# Designing an antibody against an Hpt domain

How can an antibody cover a hydrophobic patch while satisfying the charges around it? The site on this Hpt domain-containing protein from Geobacteraceae is largely helical, with aromatic side chains lying among glutamates and an arginine. Burying the rings is generally favorable, but burying a charge without a partner is costly.

Target sequence: MKNAEKSDRIVVQVDAEIQEAIPFFLELRKKNIAEIMTALNDKDYDQVKRLGHNIKGSGGSYGFDEVSRIGLDLETAALEQNDNAMRNLTGELEDYLARVEIVYV

Starting antibody Fv: VH: QVQLQQPGAELVRPGASVKLSCKASGYTFTDHPINWFKQRPDQGLEWIGRIVPKKGTAHYNQKFKDKAILTVDRSSSTAYMQLSSLTSEDSAVYYCTRIDYLGYGGAPFDYWGQGTSVTVSS VL: DVVMTQTPLSLPVSLGDQASISCRSSQTLDLADLGSFLHWYLQKPGQSPKLLIYKASDRASGVPDRFSGSGSGTDFTLKISRVEAEDLGVYFCSQGLKYPYTFGGGTKLEIK

Predicted complex (target, then binder):
């Protein structure tokens, strides 16, 4: 769910030709947050690595480069078993998704 | 039950315009984009464009940008397509469809109107 | 535009046979981890198209399990395990990923 009361918004320009897919993309990223938190609570760092890998591959071609960066960093943090980094990165993803405003071009 | 109702046939003269209707029922009209297709036997299905009923905004296939205008009437849950400057090349069956936003991913055209056969003749 | 190529153009079968229809796209229809934006429709004689399969392999509501879809990327297949008379018509694959949305040329399933 977007939080329209945030003080700054992150504008993402997305090619209009794929705009029908974008709501599904965003919803899946929100589900990833819950999956990562469950995996962290279970100390299942292999699962965080797999989720990070999928997130890394998901965003770059379509204007969501920050999603891809967070995914790469999650994958790296999972390989290092750095629980604090993984939790901080998951918070970054949640904040990004709450602040994003999409402009179709 | 979801339905998209279209009139069966329209006979029109070259150079005229026609406004085709697509009346939706059985779902929340503003939740699903409406798309329009042209079908001729030798040319298959061609996407004309889509309209988002909530905002009334449309996106068009470039081939149809100067031919078709898509509109909606939210109070009657009806989508319209106006075709202008008709020629024999516009004789076809025209379908309205909706995109399924209730499913996860894919956004298929899950319900189709029965189509309106447009015949352009002098 | 994404070009959709179906084979065969015509598929004569006997009732009870298996039928198989191929669809190839000029570009990948996969978007990230969302799966394939590839859908199959059946247009029976005198009727509008009806959705059969969405996201390459998921059956639409009310579609019998003799219909199955498979594939990813650029190559997709629709199979009918035991053809019935009600299955006659033209089968279309379509991509729903990128404007303009495009359809394959169709495969006419007919009883020999």
């Amino acid at each position: 769910m977007k939080n329209a009361e945030k003080s700054d918004r992150i504008v993402v320009q997305v090619d209009a030709e794929i705009q029908e897919a974008i709501p599904f993309f965003l919803e899946l990223r929100k589900k990833n947050i819950a999956e990562i938190m469950t995996a962290l609570n279970d100390k299942d760092y292999d699962q965080v690595k797999r989720l990070g890998h999928n997130i890394k591959g998901s965003g770059g071609s379509y204007g969501f480069d920050e999603v891809s960066r967070i995914g790469l960093d999650l994958e790296t943090a999972a390989l290092e078993q750095n629980d604090n980094a993984m939790r901080n990165l998951t918070g970054e993803l949640e904040d990004y998704l709450a602040r994003v405003e999409i402009v179709y071009v | 039950q979801v339905q998209l109702q279209q009139p069966g046939a329209e006979l029109v003269r070259p150079g005229a315009s026609v406004k085709l209707s697509c009346k939706a029922s059985g779902y929340t009209f503003t939740d699903h984009p409406i798309n329009w297709f042209k079908q001729r036997p030798d040319q298959g299905l061609e996407w004309i464009g889509r309209i988002v009923p909530k905002k009334g905004t449309a996106h068009y296939n470039q081939k149809f940008k100067d031919k078709a205008i898509l509109t909606v009437d939210r109070s009657s849950s009806t989508a319209y397509m106006q075709l202008s400057s008709l020629t024999s090349e516009d004789s076809a069956v025209y379908y309205c469809t909706r995109i399924d936003y209730l499913g996860y991913g894919g956004a298929p055209f899950d319900y189709w109107g029965q189509g309106t056969s447009v015949t352009v003749s002098s | 535009d994404v070009v959709m190529t179906q084979t065969p153009l015509s598929l004569p079968v006997s009732l009870g046979d298996q039928a198989s229809i191929s669809c190839r796209s000029s570009q990948t229809l996969d978007l990230a981890d969302l799966g394939s934006f590839l859908h199959w429709y059946l247009q029976k004689p005198g009727q509008s198209p009806k959705l059969l399969i969405y996201k390459a392999s998921d059956r639409a509501s009310g579609v019998p399990d003799r219909f199955s879809g498979s594939g990813s990327g650029t190559d997709f297949t629709l199979k009918i395990s035991r053809v019935e008379a009600e299955d006659l018509g033209v089968y279309f694959c379509s991509q729903g990923l990128k404007y303009p949305y495009t359809f394959g040329g169709g495969t006419k399933l007919e009883i020999k």

All structures and outcomes here are computed, and none has been measured. HC and LC mark the antibody's heavy and light chains, each numbered sequentially.

In the starting model, HC Arg50 forms a salt bridge with target Glu20, and LC Asp33 with target Arg29. LC Leu34 lies against target Phe24, Phe25 and Leu28. This antibody is the first lead, and each design is made from, and compared with, the current lead.

## Design 1

Is the antibody expected to bind better or worse after HC T57V and LC K98H/Y99L?

Prediction: Worse, apparently, so the current lead stays.

In the lead, LC Lys98 touches target Ile18, while LC Tyr99 hydrogen-bonds to target Glu20 and pairs backbones with target Glu17. HC Thr57 has no lasting contact. Leucine lacks tyrosine's hydroxyl, but the variant cannot be placed reliably on the target, leaving the cause open.

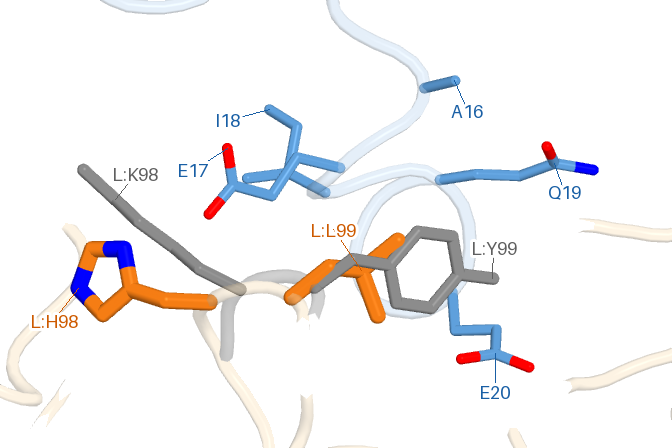
LC K98H/Y99L near target Glu17, Ile18 and Glu20, with old side chains gray, new ones orange and target residues blue. These views use one predicted model apiece and draw its polar contacts as dashes; only those that persist from model to model count as bonds in the text.

## Design 2

In your opinion, do HC T57V/F109Y and LC K98H push the modelled affinity up or down?

Prediction: Up. This becomes the current lead.

Neither HC position holds the target before or after, and LC His98 gives up lysine's contact with target Ile18. The antibody shifts, however: HC His59 meets target Ala16, and LC Tyr54 and Lys55 replace LC Leu34 against target Phe24. LC Tyr99 loses its hydrogen bonds to target Glu17 and Glu20. The new seating may explain the gain, though no single substitution can be credited.

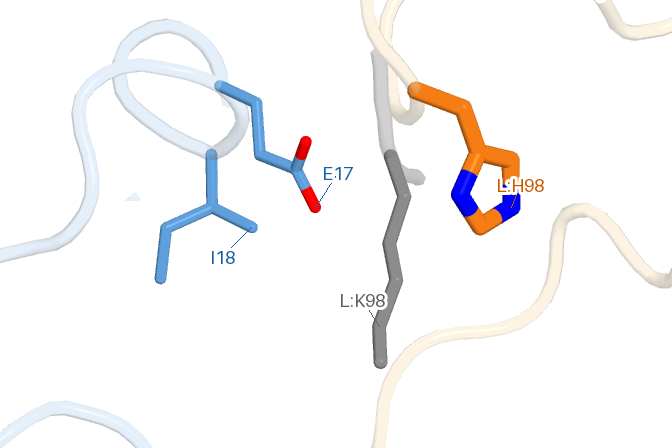
LC K98H beside target Glu17 and Ile18.

## Design 3

Claim: HC K55Y with LC A32G/Y99L gives a better predicted binder than the current lead. Agree or disagree?

Prediction: Agree, it should bind better. All three substitutions carry forward.

HC Lys55 had no stable partner, whereas tyrosine hydrogen-bonds to target Glu101 and rests on target Val103. Neighboring HC Lys54 gains a salt bridge to the same glutamate. Reaching this strand plausibly outweighs the losses, which include HC Tyr101 on target Pro23 and the bond from LC Tyr101 to the target Glu17 backbone.

LC Gly32 drops alanine's faint touch on target Tyr62. LC Leu99 loses tyrosine's hold on target Ala16 but still lies against target Glu17, now with a backbone hydrogen bond. Y99L, also part of Design 1, is thus acceptable in this setting.

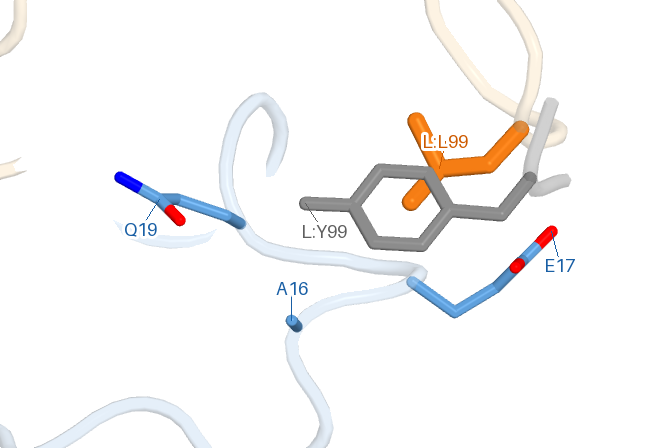
LC Y99L with target Ala16, Glu17 and Gln19.

## Design 4

With HC L102Y and LC L99K, is computed binding tightened or loosened?

Prediction: Greatly loosened, by the look of it. Neither substitution is kept.

In the lead, HC Leu102 sits against target Pro23 and LC Leu99 against target Glu17. Tyrosine may be too bulky, or flexible lysine may pack poorly despite the nearby acid. Without a dependable model of the complex, both remain guesses.

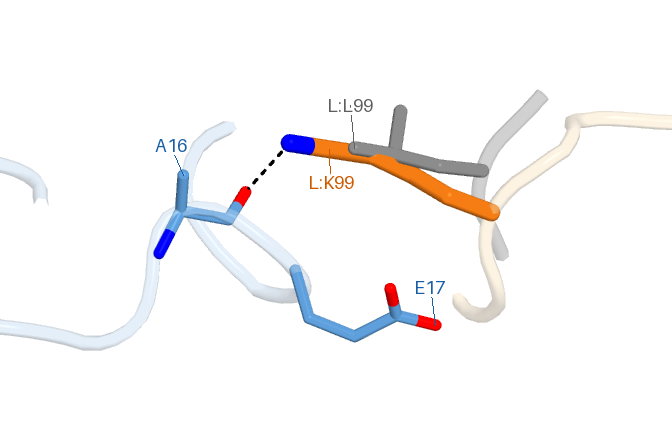
LC L99K next to target Ala16 and Glu17.

## Design 5

If you tried HC D31N/G105D and LC D30L, what outcome for binding would you anticipate?

Prediction: Essentially no change. The current lead stands.

These substitutions remove negative charges from CDR-H1 and CDR-L1 and add one to CDR-H3. None of the positions steadily touches the target before or after, which fits the neutral result.

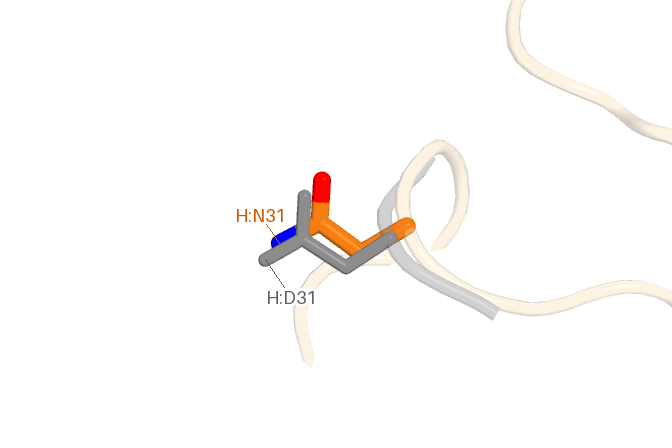
HC D31N, with no target residue close enough to draw.

## Design 6

Would predicted binding be better or worse after HC H59L/Y104L and LC Y54R?

Prediction: Much worse, apparently. The variant is dropped.

In the lead, HC His59 contacts target Ala16 and Tyr104, and framework residue LC Tyr54 leans on target Phe24. The antibody's own HC Tyr104 has no regular partner. No reliable bound arrangement emerges for the variant. Losing ring-shaped packing surfaces may matter, but the three effects cannot be separated.

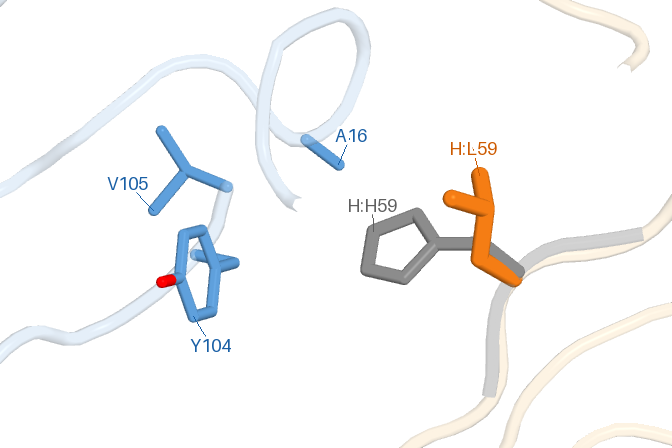
HC H59L laid onto the earlier design's pose, near target Ala16, Tyr104 and Val105.

## Design 7

Do you think HC R50Q/Y104D moves the computed affinity up or down?

Prediction: Down, so the current lead is retained.

HC Arg50 in CDR-H2 hydrogen-bonds to the target Ala16 backbone and to target Gln19, which it also lies against. The shorter glutamine keeps only the Gln19 bond, suggesting that arginine's reach matters. HC position 104 stays out of steady contact, although a new negative charge could also be unwelcome near this acidic site.

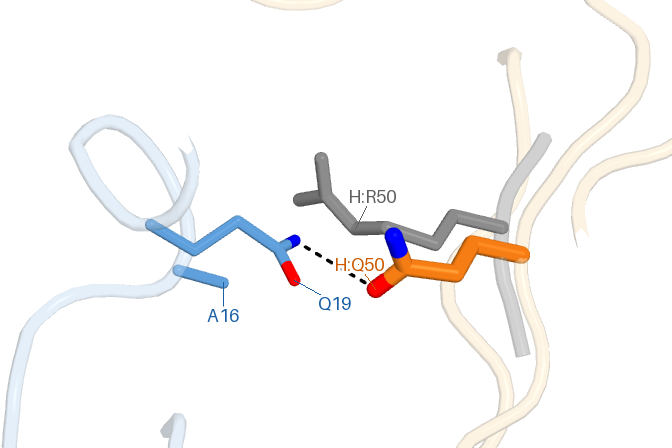
HC R50Q with target Ala16 and Gln19.

## Design 8

Claim: LC L31F/F37R is modelled to bind better than the current lead. Agree or disagree?

Prediction: Disagree; it should bind far worse, and is set aside.

Both positions are in CDR-L1. LC Leu31 meets target Tyr62, while LC Phe37 spans target Glu20, Ala21 and Phe24. Arginine could in principle pair with the glutamate, but would bring charge onto a partly nonpolar surface, and phenylalanine might crowd the tyrosine. These are inferences, since the variant's placement is uncertain.

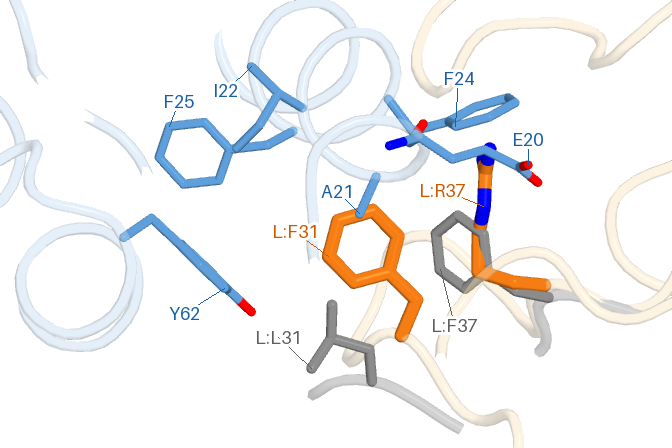
LC L31F/F37R laid onto the earlier design's pose, with target Glu20, Ala21, Phe24 and Tyr62.

## Design 9

With HC K54R/Y55R/V57T, should we expect binding to tighten or loosen?

Prediction: It appears to loosen sharply. The current lead is unchanged.

In the lead, HC Lys54 and Tyr55 hold target Glu101, the tyrosine also covers target Val103, and HC Val57 grazes target Tyr104. The variant finds no convincing pose. Extra positive charge near a glutamate is seemingly insufficient, perhaps because arginine cannot reproduce the ring's fit.

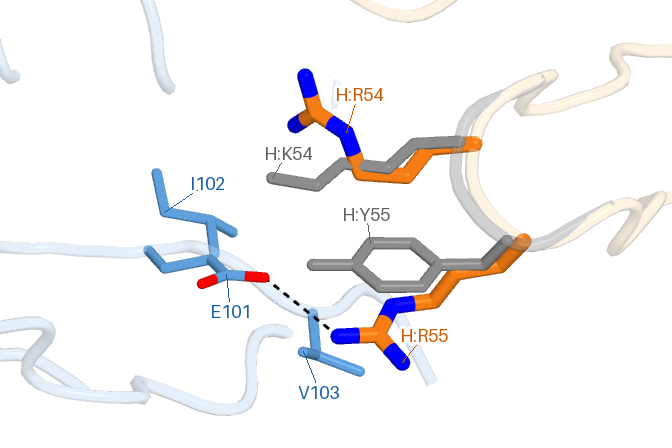
HC K54R/Y55R beside target Glu101, Ile102 and Val103.

## Design 10

What would you anticipate for binding with HC Y55R/Y101F and LC L31N?

Prediction: A steep decline. Nothing carries forward.

HC Tyr55, partner of target Glu101 and Val103, is again replaced. HC Tyr101, lying over target Glu20 and Phe24, loses its hydroxyl, and LC Leu31 turns polar beside target Tyr62. The new contacts cannot be determined. Y55R recurs from Design 9, making it a suspect, though neither design isolates it.

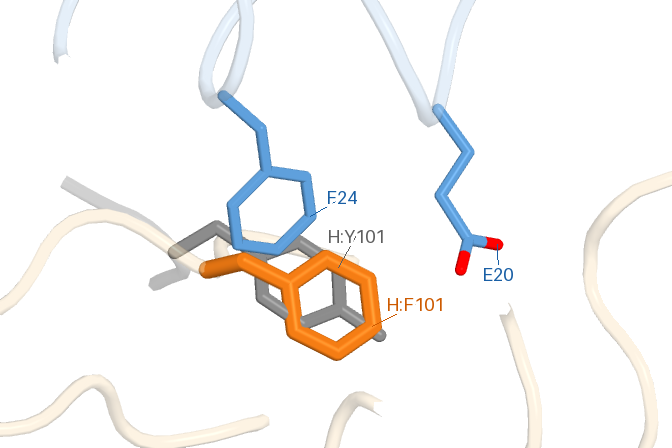
HC Y101F near target Glu20 and Phe24.

## Design 11

Is the antibody predicted to bind better or worse after HC A107N and LC D30L/L97I?

Prediction: Better. It takes over as the current lead.

HC position 107 and LC position 30 make no sustained contact in either form. LC Leu97 only brushed target Glu17, and isoleucine brushes target Ile18 too. Elsewhere, LC Leu31 gains target Ile18, LC Leu34 gains target Tyr62, and LC Tyr101 recovers its bond to the target Glu17 backbone. The benefit may therefore be indirect, arising from how the loops settle.

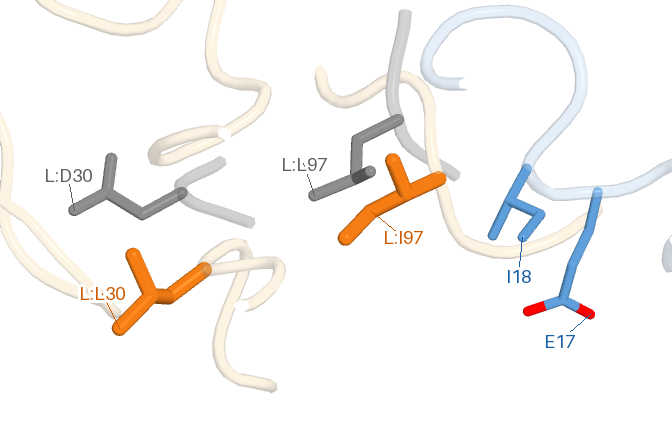
LC D30L/L97I with target Glu17 and Ile18.

## Design 12

Which way would you expect HC Y104T and LC L34F to push affinity?

Prediction: Far down. Both are discarded.

LC Leu34 nestles against target Phe25 and Tyr62, whereas HC Tyr104 has no persistent contact. Phenylalanine might seem suited to aromatic neighbors, but its larger, rigid ring may not fit. The variant yields no trustworthy pose, and a structural role for HC Tyr104 is also possible.

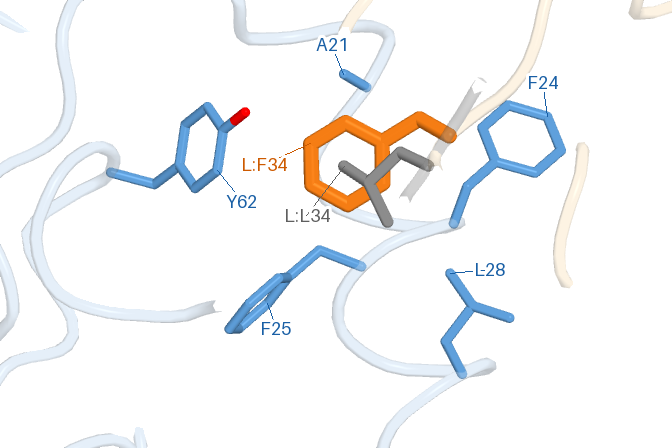
LC L34F among target Phe24, Phe25, Leu28 and Tyr62.

## Design 13

Claim: HC D31N/G105D improves on the current lead's predicted binding. Agree or disagree?

Prediction: Agree, it should bind better, and it becomes the current lead.

Neither position engages the target before or after, and LC Leu31 loses its contact with target Ile18, so the contacts do not explain the gain. The same pair, together with LC D30L, was neutral in Design 5, suggesting that the surrounding sequence matters.

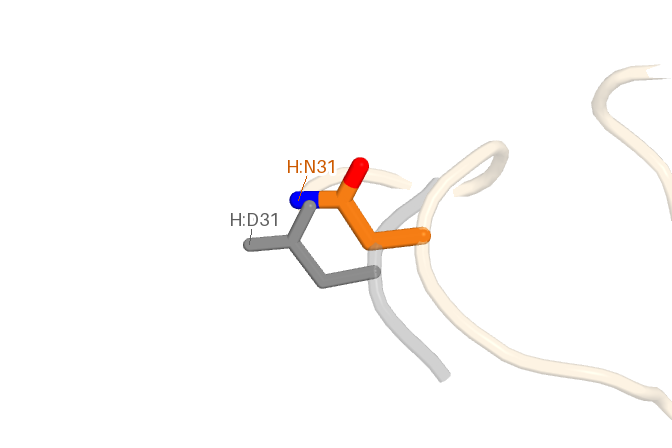
HC D31N, with no target residue within drawing range.

## Design 14

With HC R50M/L102E and LC D33F, is modelled binding tightened or loosened?

Prediction: Severely loosened, it seems. The current lead remains.

Methionine cannot make the hydrogen bonds that HC Arg50 gives target Ala16 and Gln19. Glutamate puts a charge where HC Leu102 meets target Pro23, Phe24 and Glu27. LC Asp33 touches target Leu28 and forms a salt bridge with target Arg29, which phenylalanine cannot do. Any of these could contribute, as the variant has no well-defined placement.

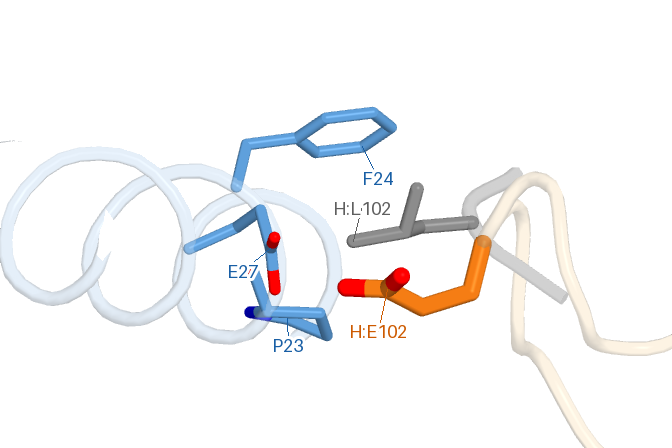
HC L102E facing target Pro23, Phe24 and Glu27.

## Design 15

If you introduced LC D33P/L34P, what would you anticipate for binding?

Prediction: A large decline. The pair is not adopted.

The prolines remove both the LC Asp33 charge that pairs with target Arg29 and the LC Leu34 side chain against target Phe25 and Tyr62. Proline also restricts the backbone and may distort CDR-L1, although no credible bound structure is available to confirm this.

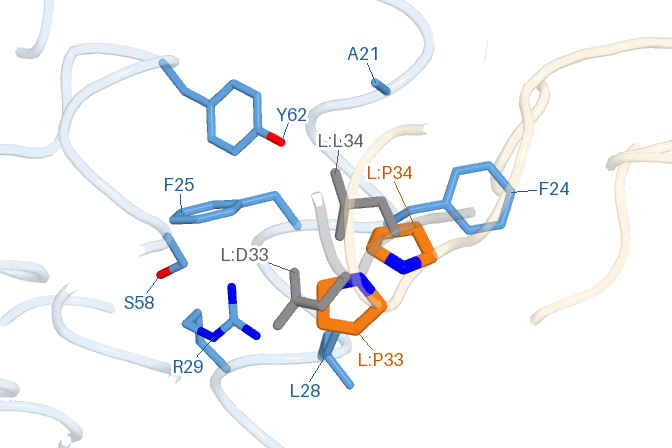
LC D33P/L34P laid onto the earlier design's pose, near target Phe25, Leu28, Arg29 and Tyr62.

## What this target wants

Design 13 is the best overall, predicted to bind far better than the start, with a confidently modelled interface. It carries HC D31N/K55Y/T57V/G105D/A107N/F109Y and LC D30L/A32G/L97I/K98H/Y99L.

Final sequence: VH: QVQLQQPGAELVRPGASVKLSCKASGYTFTNHPINWFKQRPDQGLEWIGRIVPKYGVAHYNQKFKDKAILTVDRSSSTAYMQLSSLTSEDSAVYYCTRIDYLGYDGNPYDYWGQGTSVTVSS VL: DVVMTQTPLSLPVSLGDQASISCRSSQTLLLGDLGSFLHWYLQKPGQSPKLLIYKASDRASGVPDRFSGSGSGTDFTLKISRVEAEDLGVYFCSQGIHLPYTFGGGTKLEIK

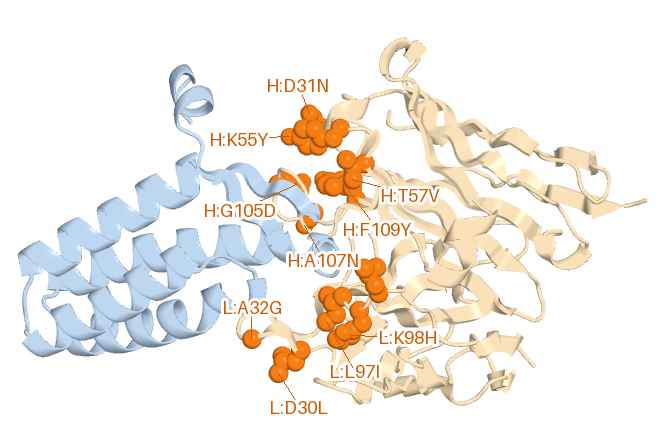
The final complex, with the target pale blue, the antibody pale orange and side chains that differ from the start as orange spheres.

The predictions favor a largely nonpolar cover over the target's aromatic residues. HC Tyr101 and Leu102 join LC Phe37, Tyr54 and Lys55 around target Phe24. Medium-sized aliphatic side chains, LC Leu31 and Leu34, meet target Tyr62, with the latter also reaching target Phe25.

Around that patch, they favor well-placed polar partners: HC Arg50 for target Ala16 and Gln19, HC Tyr55 for target Glu101, LC Asp33 for target Arg29, and LC His39 for target Glu20. LC Leu99 and Tyr101 hold target Glu17 through packing and hydrogen bonds involving the backbone.

They disfavor designs that add charge or bulk at the packing positions, remove those polar partners, or put prolines at LC positions 33 and 34. Every design replacing HC Tyr104 also fares worse, despite its lack of steady target contact. Because the substitutions come in groups, these preferences are firmer for combinations than for any single residue.